Client: The target is the GGDEF domain of Pseudomonas aeruginosa MucR, a bifunctional diguanylate cyclase/cyclic di-GMP phosphodiesterase: RRFAVLFMDLDGFKAVNDAYGHHLGDLLLIEVAERIRANVRAQDTIARLGGDEFVLLIEAREPADAATLAEKLVKRISQPYQISRHEVRISASIGIALYPGDGQTRHELMINADAAMYHAKDQGRNGYCFFES

The starting antibody Fv, numbered sequentially along each chain, is: VH: QITLKESGPTLVKPTQTLTLTCSFSGFPPGAGARRVGWIRQPPGKALEWLALIYSNDDTFHTTSLKTRLTISKDTSKNQVVLTMTNMDPVDTATYYCARITFSLSGLHYYFDIWGQGTTVTVSS VL: ELVLTQPPSVSAAPGQKVTISCSGSSSSFEDYYVSWYQQLPGTAPKLLIYDNDERESGIPDRFSGSKSGTSATLGITGLQTGDEADYYCGTSDSSSGSAVFGGGTELTVL

Consultant: Every structure and outcome here is computed, and none has experimental confirmation.

Client: True or false: heavy P29L+Y54R+F60Y+L104M would cost some binding.

Consultant: True, binding is predicted to drop. Heavy R54 gains a salt bridge to target E53, and heavy M104 trades target V5 for L109. However, heavy R34 loses its bridge to target D114, which may outweigh the gains.

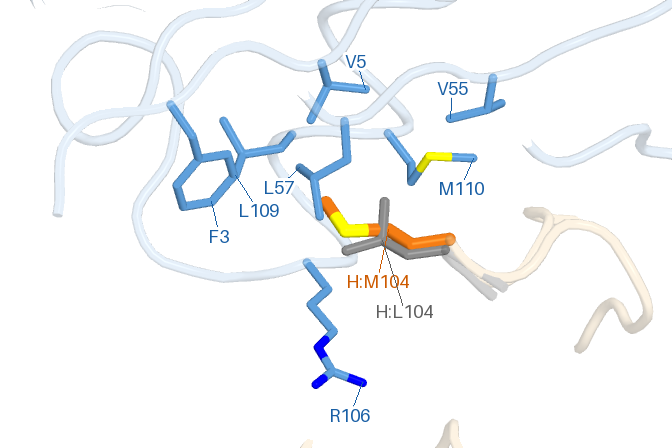
Heavy L104M, old side chain gray and new orange, with target V5, R106, L109 and M110 in blue. Throughout, dashed lines are the polar contacts of just the one model drawn; the text follows the consensus of the predictions, so the two can differ.

Client: Is heavy A31L+L104E+G106D with light E56Q likely to gain or lose affinity?

Consultant: Likely to lose a great deal, with no reliable pose predicted. Heavy L104 in CDR-H3 lies against target V5, R106 and M110, a largely greasy patch where burying a carboxylate is probably costly.

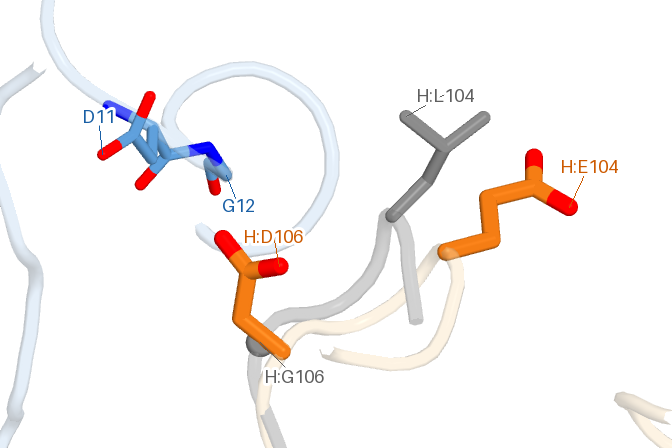
Heavy L104E+G106D with target D11 and G12, the old binder laid onto the new pose.

Client: Your verdict on heavy Y54R+T101S+L104F: tighter, looser or the same?

Consultant: Much looser, says the prediction, which cannot place this mutant confidently. Serine may weaken heavy 101's contact with target H107 and I111, and a rigid ring may fit poorly at heavy 104.

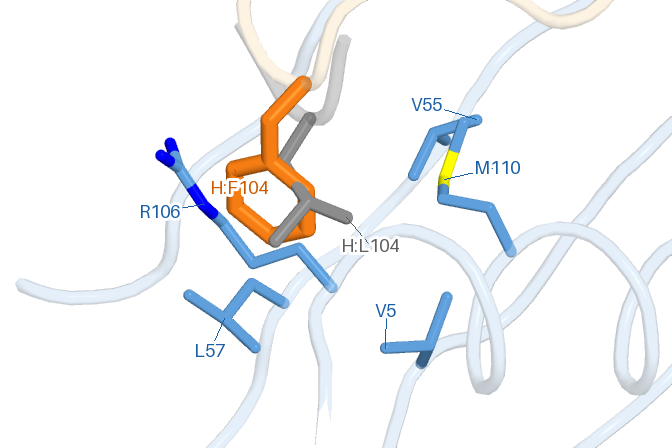
Heavy L104F with target V5, V55, L57, R106 and M110.

Client: What is the effect of heavy R34F+R99E+F102Y?

Consultant: Negative, and strongly so in the prediction; no dependable complex emerges. Removing heavy R34's salt bridge to target D114 while adding an acid plausibly suits that acidic area badly.

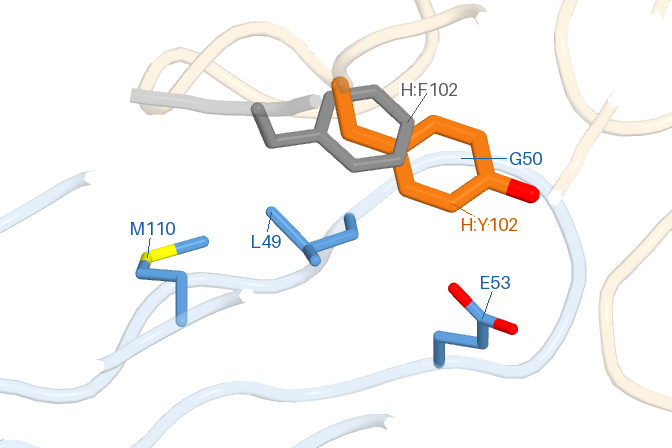
Heavy F102Y with target L49, G50, E53 and M110.

Client: After heavy P28L+Y110S+D112I, how well does the antibody bind?

Consultant: About as well as before, by prediction, so the running best stays. Heavy 112 gives up its hydrogen bond to target H107 but reaches I111, while heavy S110 only grazes H107. Heavy L28 adds target H119, so gains and losses may cancel.

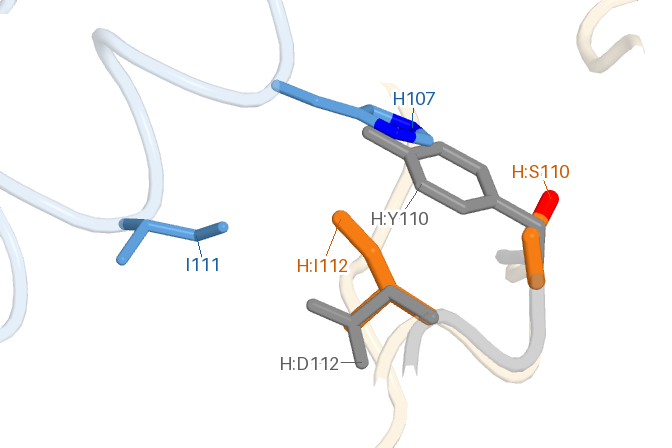
Heavy D112I+Y110S with target H107 and I111.

Client: True or false: heavy Y110S with light Y50S+D51E would cost binding.

Consultant: True, a loss is predicted. Both tyrosines rest against target H107, and light Y50, a framework residue, also hydrogen-bonds to the target backbone there. The serines hardly reach, and light E51's new salt bridge to target R106 apparently cannot compensate.

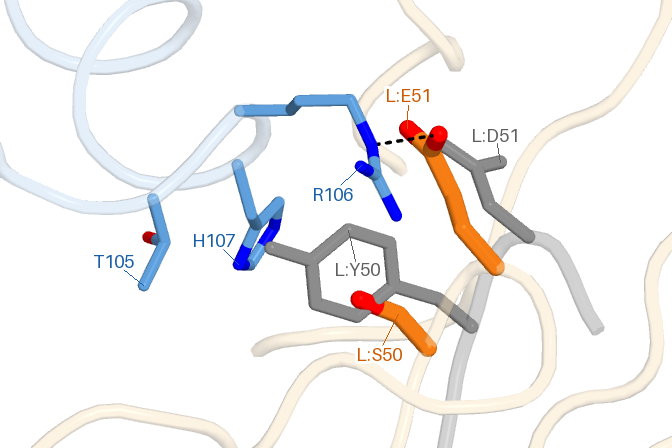
Light Y50S+D51E with target T105, R106 and H107.

Client: Should heavy R99Y+D112S with light E54Q gain or lose affinity?

Consultant: It is expected to lose some. Light E54's salt bridge to target R106 disappears, as does heavy D112's hydrogen bond to target H107. Heavy Y99 meets target I111, but the pose shifts and heavy L104 leaves target M110.

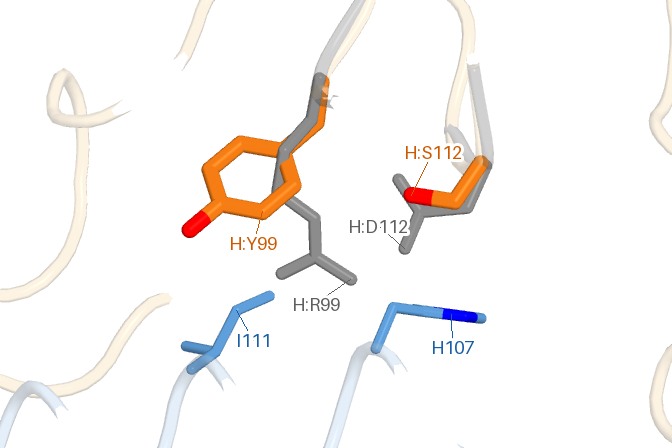
Heavy D112S+R99Y with target H107 and I111, the old binder overlaid on the new pose.

Client: Tighter, looser or the same for heavy F102D+D112S with light Y50S?

Consultant: Far looser as modelled, without a trustworthy pose. Heavy F102 normally covers target L49, an unlikely partner for aspartate, and the other mutations remove groups that hydrogen-bond to target H107.

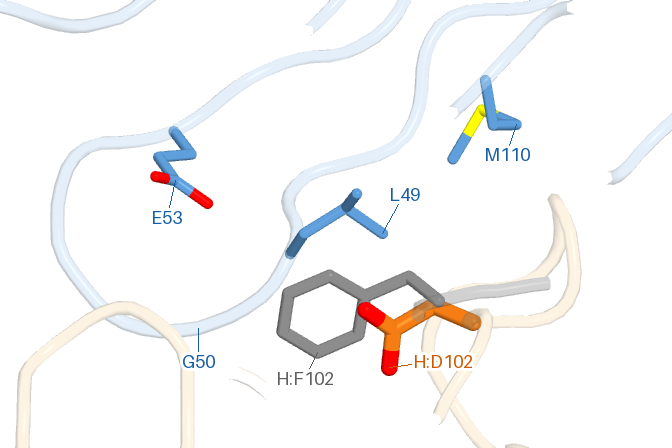
Heavy F102D with target L49, G50, E53 and M110.

Client: A verdict on the effect of heavy S103L+D112Y with light D51Y?

Consultant: Negative, as predicted binding falls. Heavy Y112 leans on target H107 and I111, and light Y51 on target R106. Yet H107 loses its hydrogen bond to heavy 112 and its contact with heavy T101, so the added bulk may unsettle the fit.

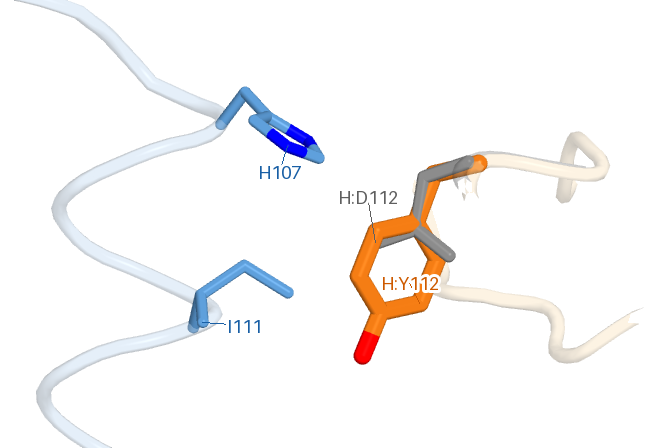
Heavy D112Y with target H107 and I111.

Client: How well does it bind after heavy Y54R+L104M+S105D?

Consultant: Better than before, by prediction, and this becomes the running best. Heavy R54 in CDR-H2 keeps tyrosine's contact with target G50 and adds a hydrogen bond to L49's backbone. Flexible heavy M104 settles among target R106, L109 and M110, while heavy D105 only brushes target A47. The first mutant shares Y54R+L104M, so the accompanying mutations evidently matter.

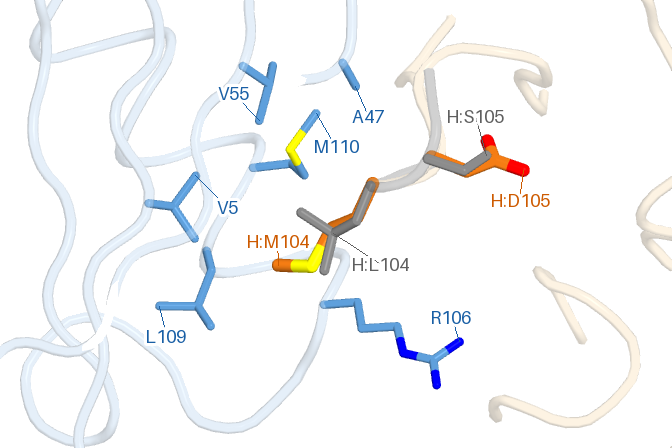
Heavy L104M+S105D with target A47, R106, L109 and M110.

Client: True or false: heavy G30Y+S55N with light S94W would cost binding.

Consultant: True, the predicted loss is large and the docking uncertain. Heavy S55 hydrogen-bonds to target E53, which the longer asparagine may fail to do. Replacing heavy G30 could also strain CDR-H1.

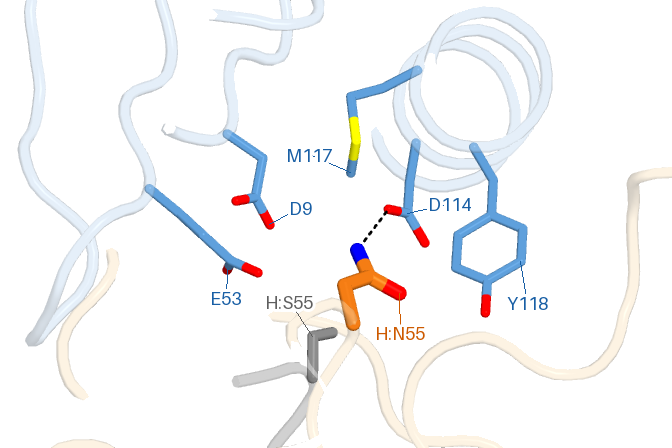
Heavy S55N with target D9, E53, D114 and Y118.

Client: Is heavy A33V+T101V+S103T likely to gain or lose affinity?

Consultant: It is predicted to gain, and becomes the running best. Heavy V101 touches target H107 and I111 as threonine does, heavy T103 skims the surface, and heavy V33 has no lasting contact. Swapping a hydroxyl for a methyl beside target I111 may help, but the contacts do not explain the gain.

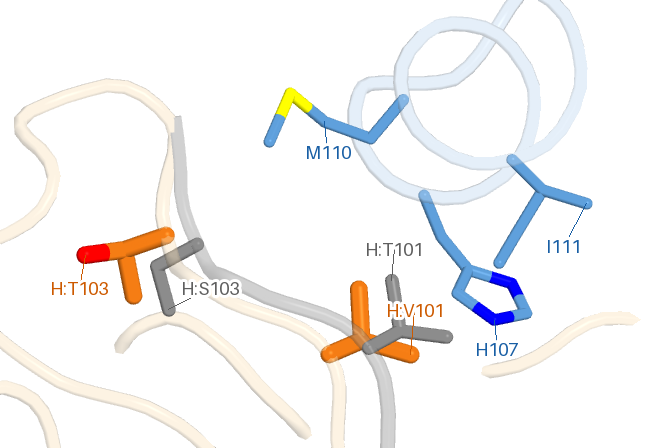
Heavy T101V+S103T with target H107, M110 and I111.

Client: Your verdict on heavy F60Y+Y110N with light D31N?

Consultant: Looser, in the prediction. Heavy N110 adds a hydrogen bond to target H107, but heavy D112 lets go of that histidine, possibly a poor exchange. Heavy 60 and light 31 have no stable target contact before or after.

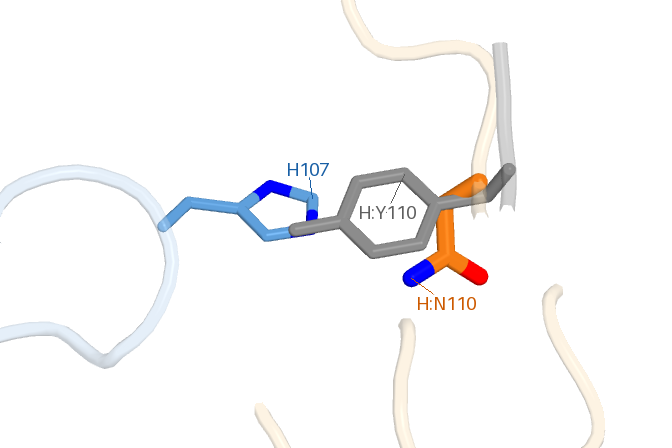
Heavy Y110N with target H107.

Client: What does heavy R34W+R35G+F102L do for binding?

Consultant: Negative, severely so, with no credible complex predicted. Both CDR-H1 arginines pair with target D114, and heavy R35 also with target E53. Removing them probably leaves those acids without countercharges, though heavy F102L may contribute.

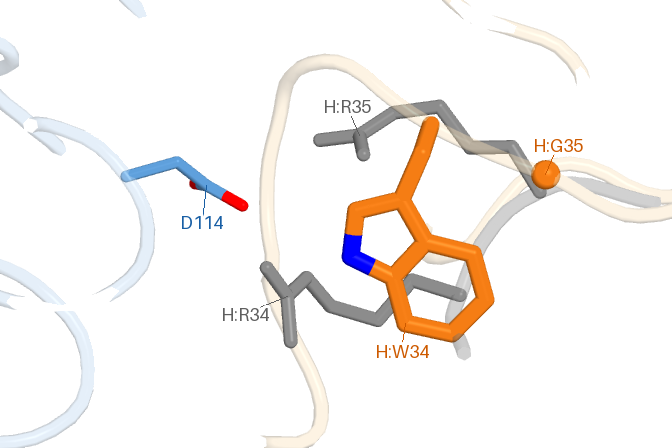
Heavy R34W+R35G with target D114, the old binder superposed on the new pose.

Client: After heavy F60Y+L107T+Y110N with light D31N, how well does it bind?

Consultant: Better, according to the prediction, making it the running best. Heavy N110 again replaces heavy D112 at target H107, and light S57 now hydrogen-bonds to target E108. Only heavy L107T separates this from the earlier Y110N mutant, so it makes the difference here. It has no persistent target contact, suggesting an indirect effect, perhaps on loop shape.

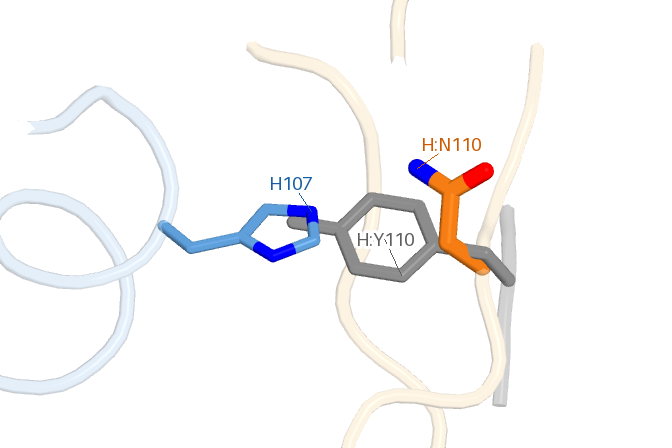
Heavy Y110N with target H107.

Client: True or false: heavy M104V+D105V with light D51Y would cost binding.

Consultant: True, predicted binding falls sharply and the pose is unresolved. Valine is probably too short to fill heavy M104's place by target L109 and M110. Tyrosine also cannot keep the salt bridge that light D51 now makes with target R106.

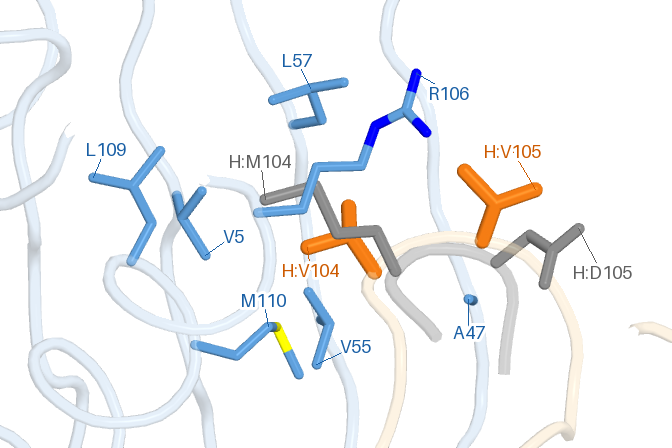
Heavy M104V+D105V with target A47, R106, L109 and M110.

Client: Would heavy R34L+T103S with light R55H gain or lose affinity?

Consultant: A loss is expected. Heavy R34 pairs with target D114 and lies against Y118, whereas leucine holds neither. Neighboring CDR-H1 residues find new contacts, apparently too weak to compensate. The other mutated positions remain marginal to the interface.

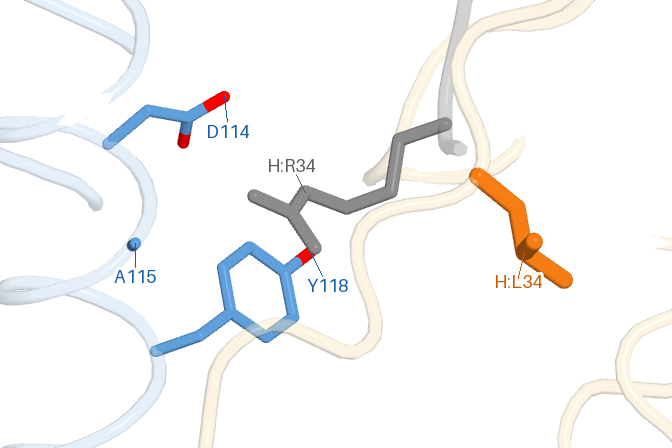
Heavy R34L with target D114, A115 and Y118.

Client: Tighter, looser or the same with heavy V101L+M104F+N110Y?

Consultant: Much looser, as computed. Heavy L101 adds target M110, and heavy F104 reaches target V5 and L57 but leaves L109. Heavy 110 loses its hydrogen bond to target H107, and light Y50 releases target R106. The larger side chains may wedge the antibody off that helix.

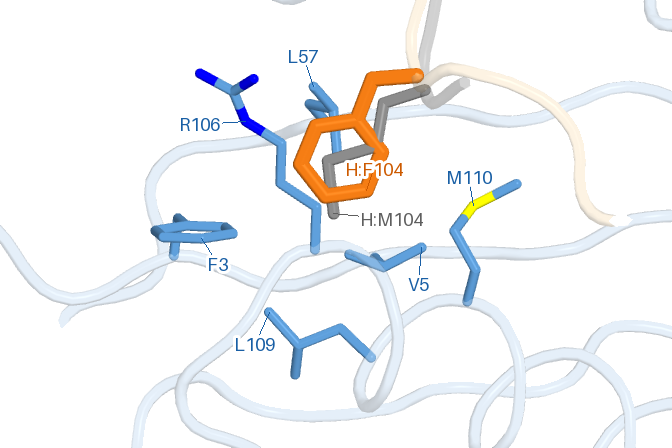
Heavy M104F with target V5, L57, R106, L109 and M110.

Client: Which design comes out best overall?

Consultant: The one carrying heavy A33V+Y54R+F60Y+T101V+S103T+L104M+S105D+L107T+Y110N and light D31N, predicted to bind far better than the start: VH: QITLKESGPTLVKPTQTLTLTCSFSGFPPGAGVRRVGWIRQPPGKALEWLALIRSNDDTYHTTSLKTRLTISKDTSKNQVVLTMTNMDPVDTATYYCARIVFTMDGTHYNFDIWGQGTTVTVSS VL: ELVLTQPPSVSAAPGQKVTISCSGSSSSFENYYVSWYQQLPGTAPKLLIYDNDERESGIPDRFSGSKSGTSATLGITGLQTGDEADYYCGTSDSSSGSAVFGGGTELTVL

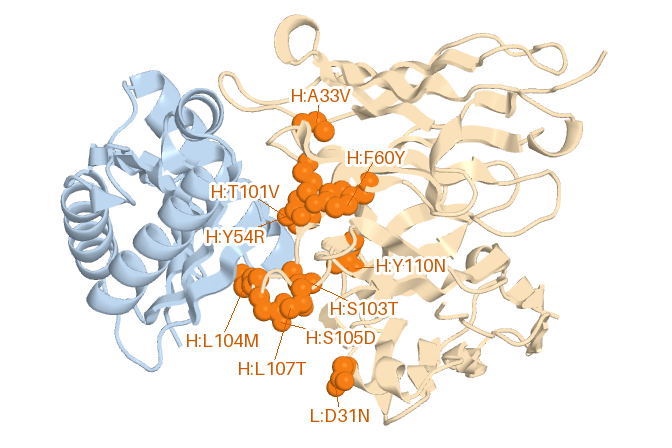
The final complex, target pale blue and binder pale orange, with side chains that differ from the start as orange spheres.

Client: What does this target want from a binder?

Consultant: The predictions favor matched charges around a hydrophobic center. Arginines at heavy 34 and 35 and serine at heavy 55 meet the acidic patch of target E53 and D114, while acids at light 51 and 54 meet target R106.

In the center, they favor phenylalanine at heavy 102 against target L49, compact valine at heavy 101 against target I111, and flexible methionine at heavy 104 by target L109 and M110. Hydrogen bonds complete the fit: heavy R54 to target L49's backbone, and light Y50, light E56 and heavy N110 to target H107, the asparagine paying off only alongside heavy T107.

They disfavor removing those arginines or light Y50, acids at heavy 102 or 104, and phenylalanine or valine at heavy 104. Since the mutations come in groups, most of these single-position preferences remain inferences.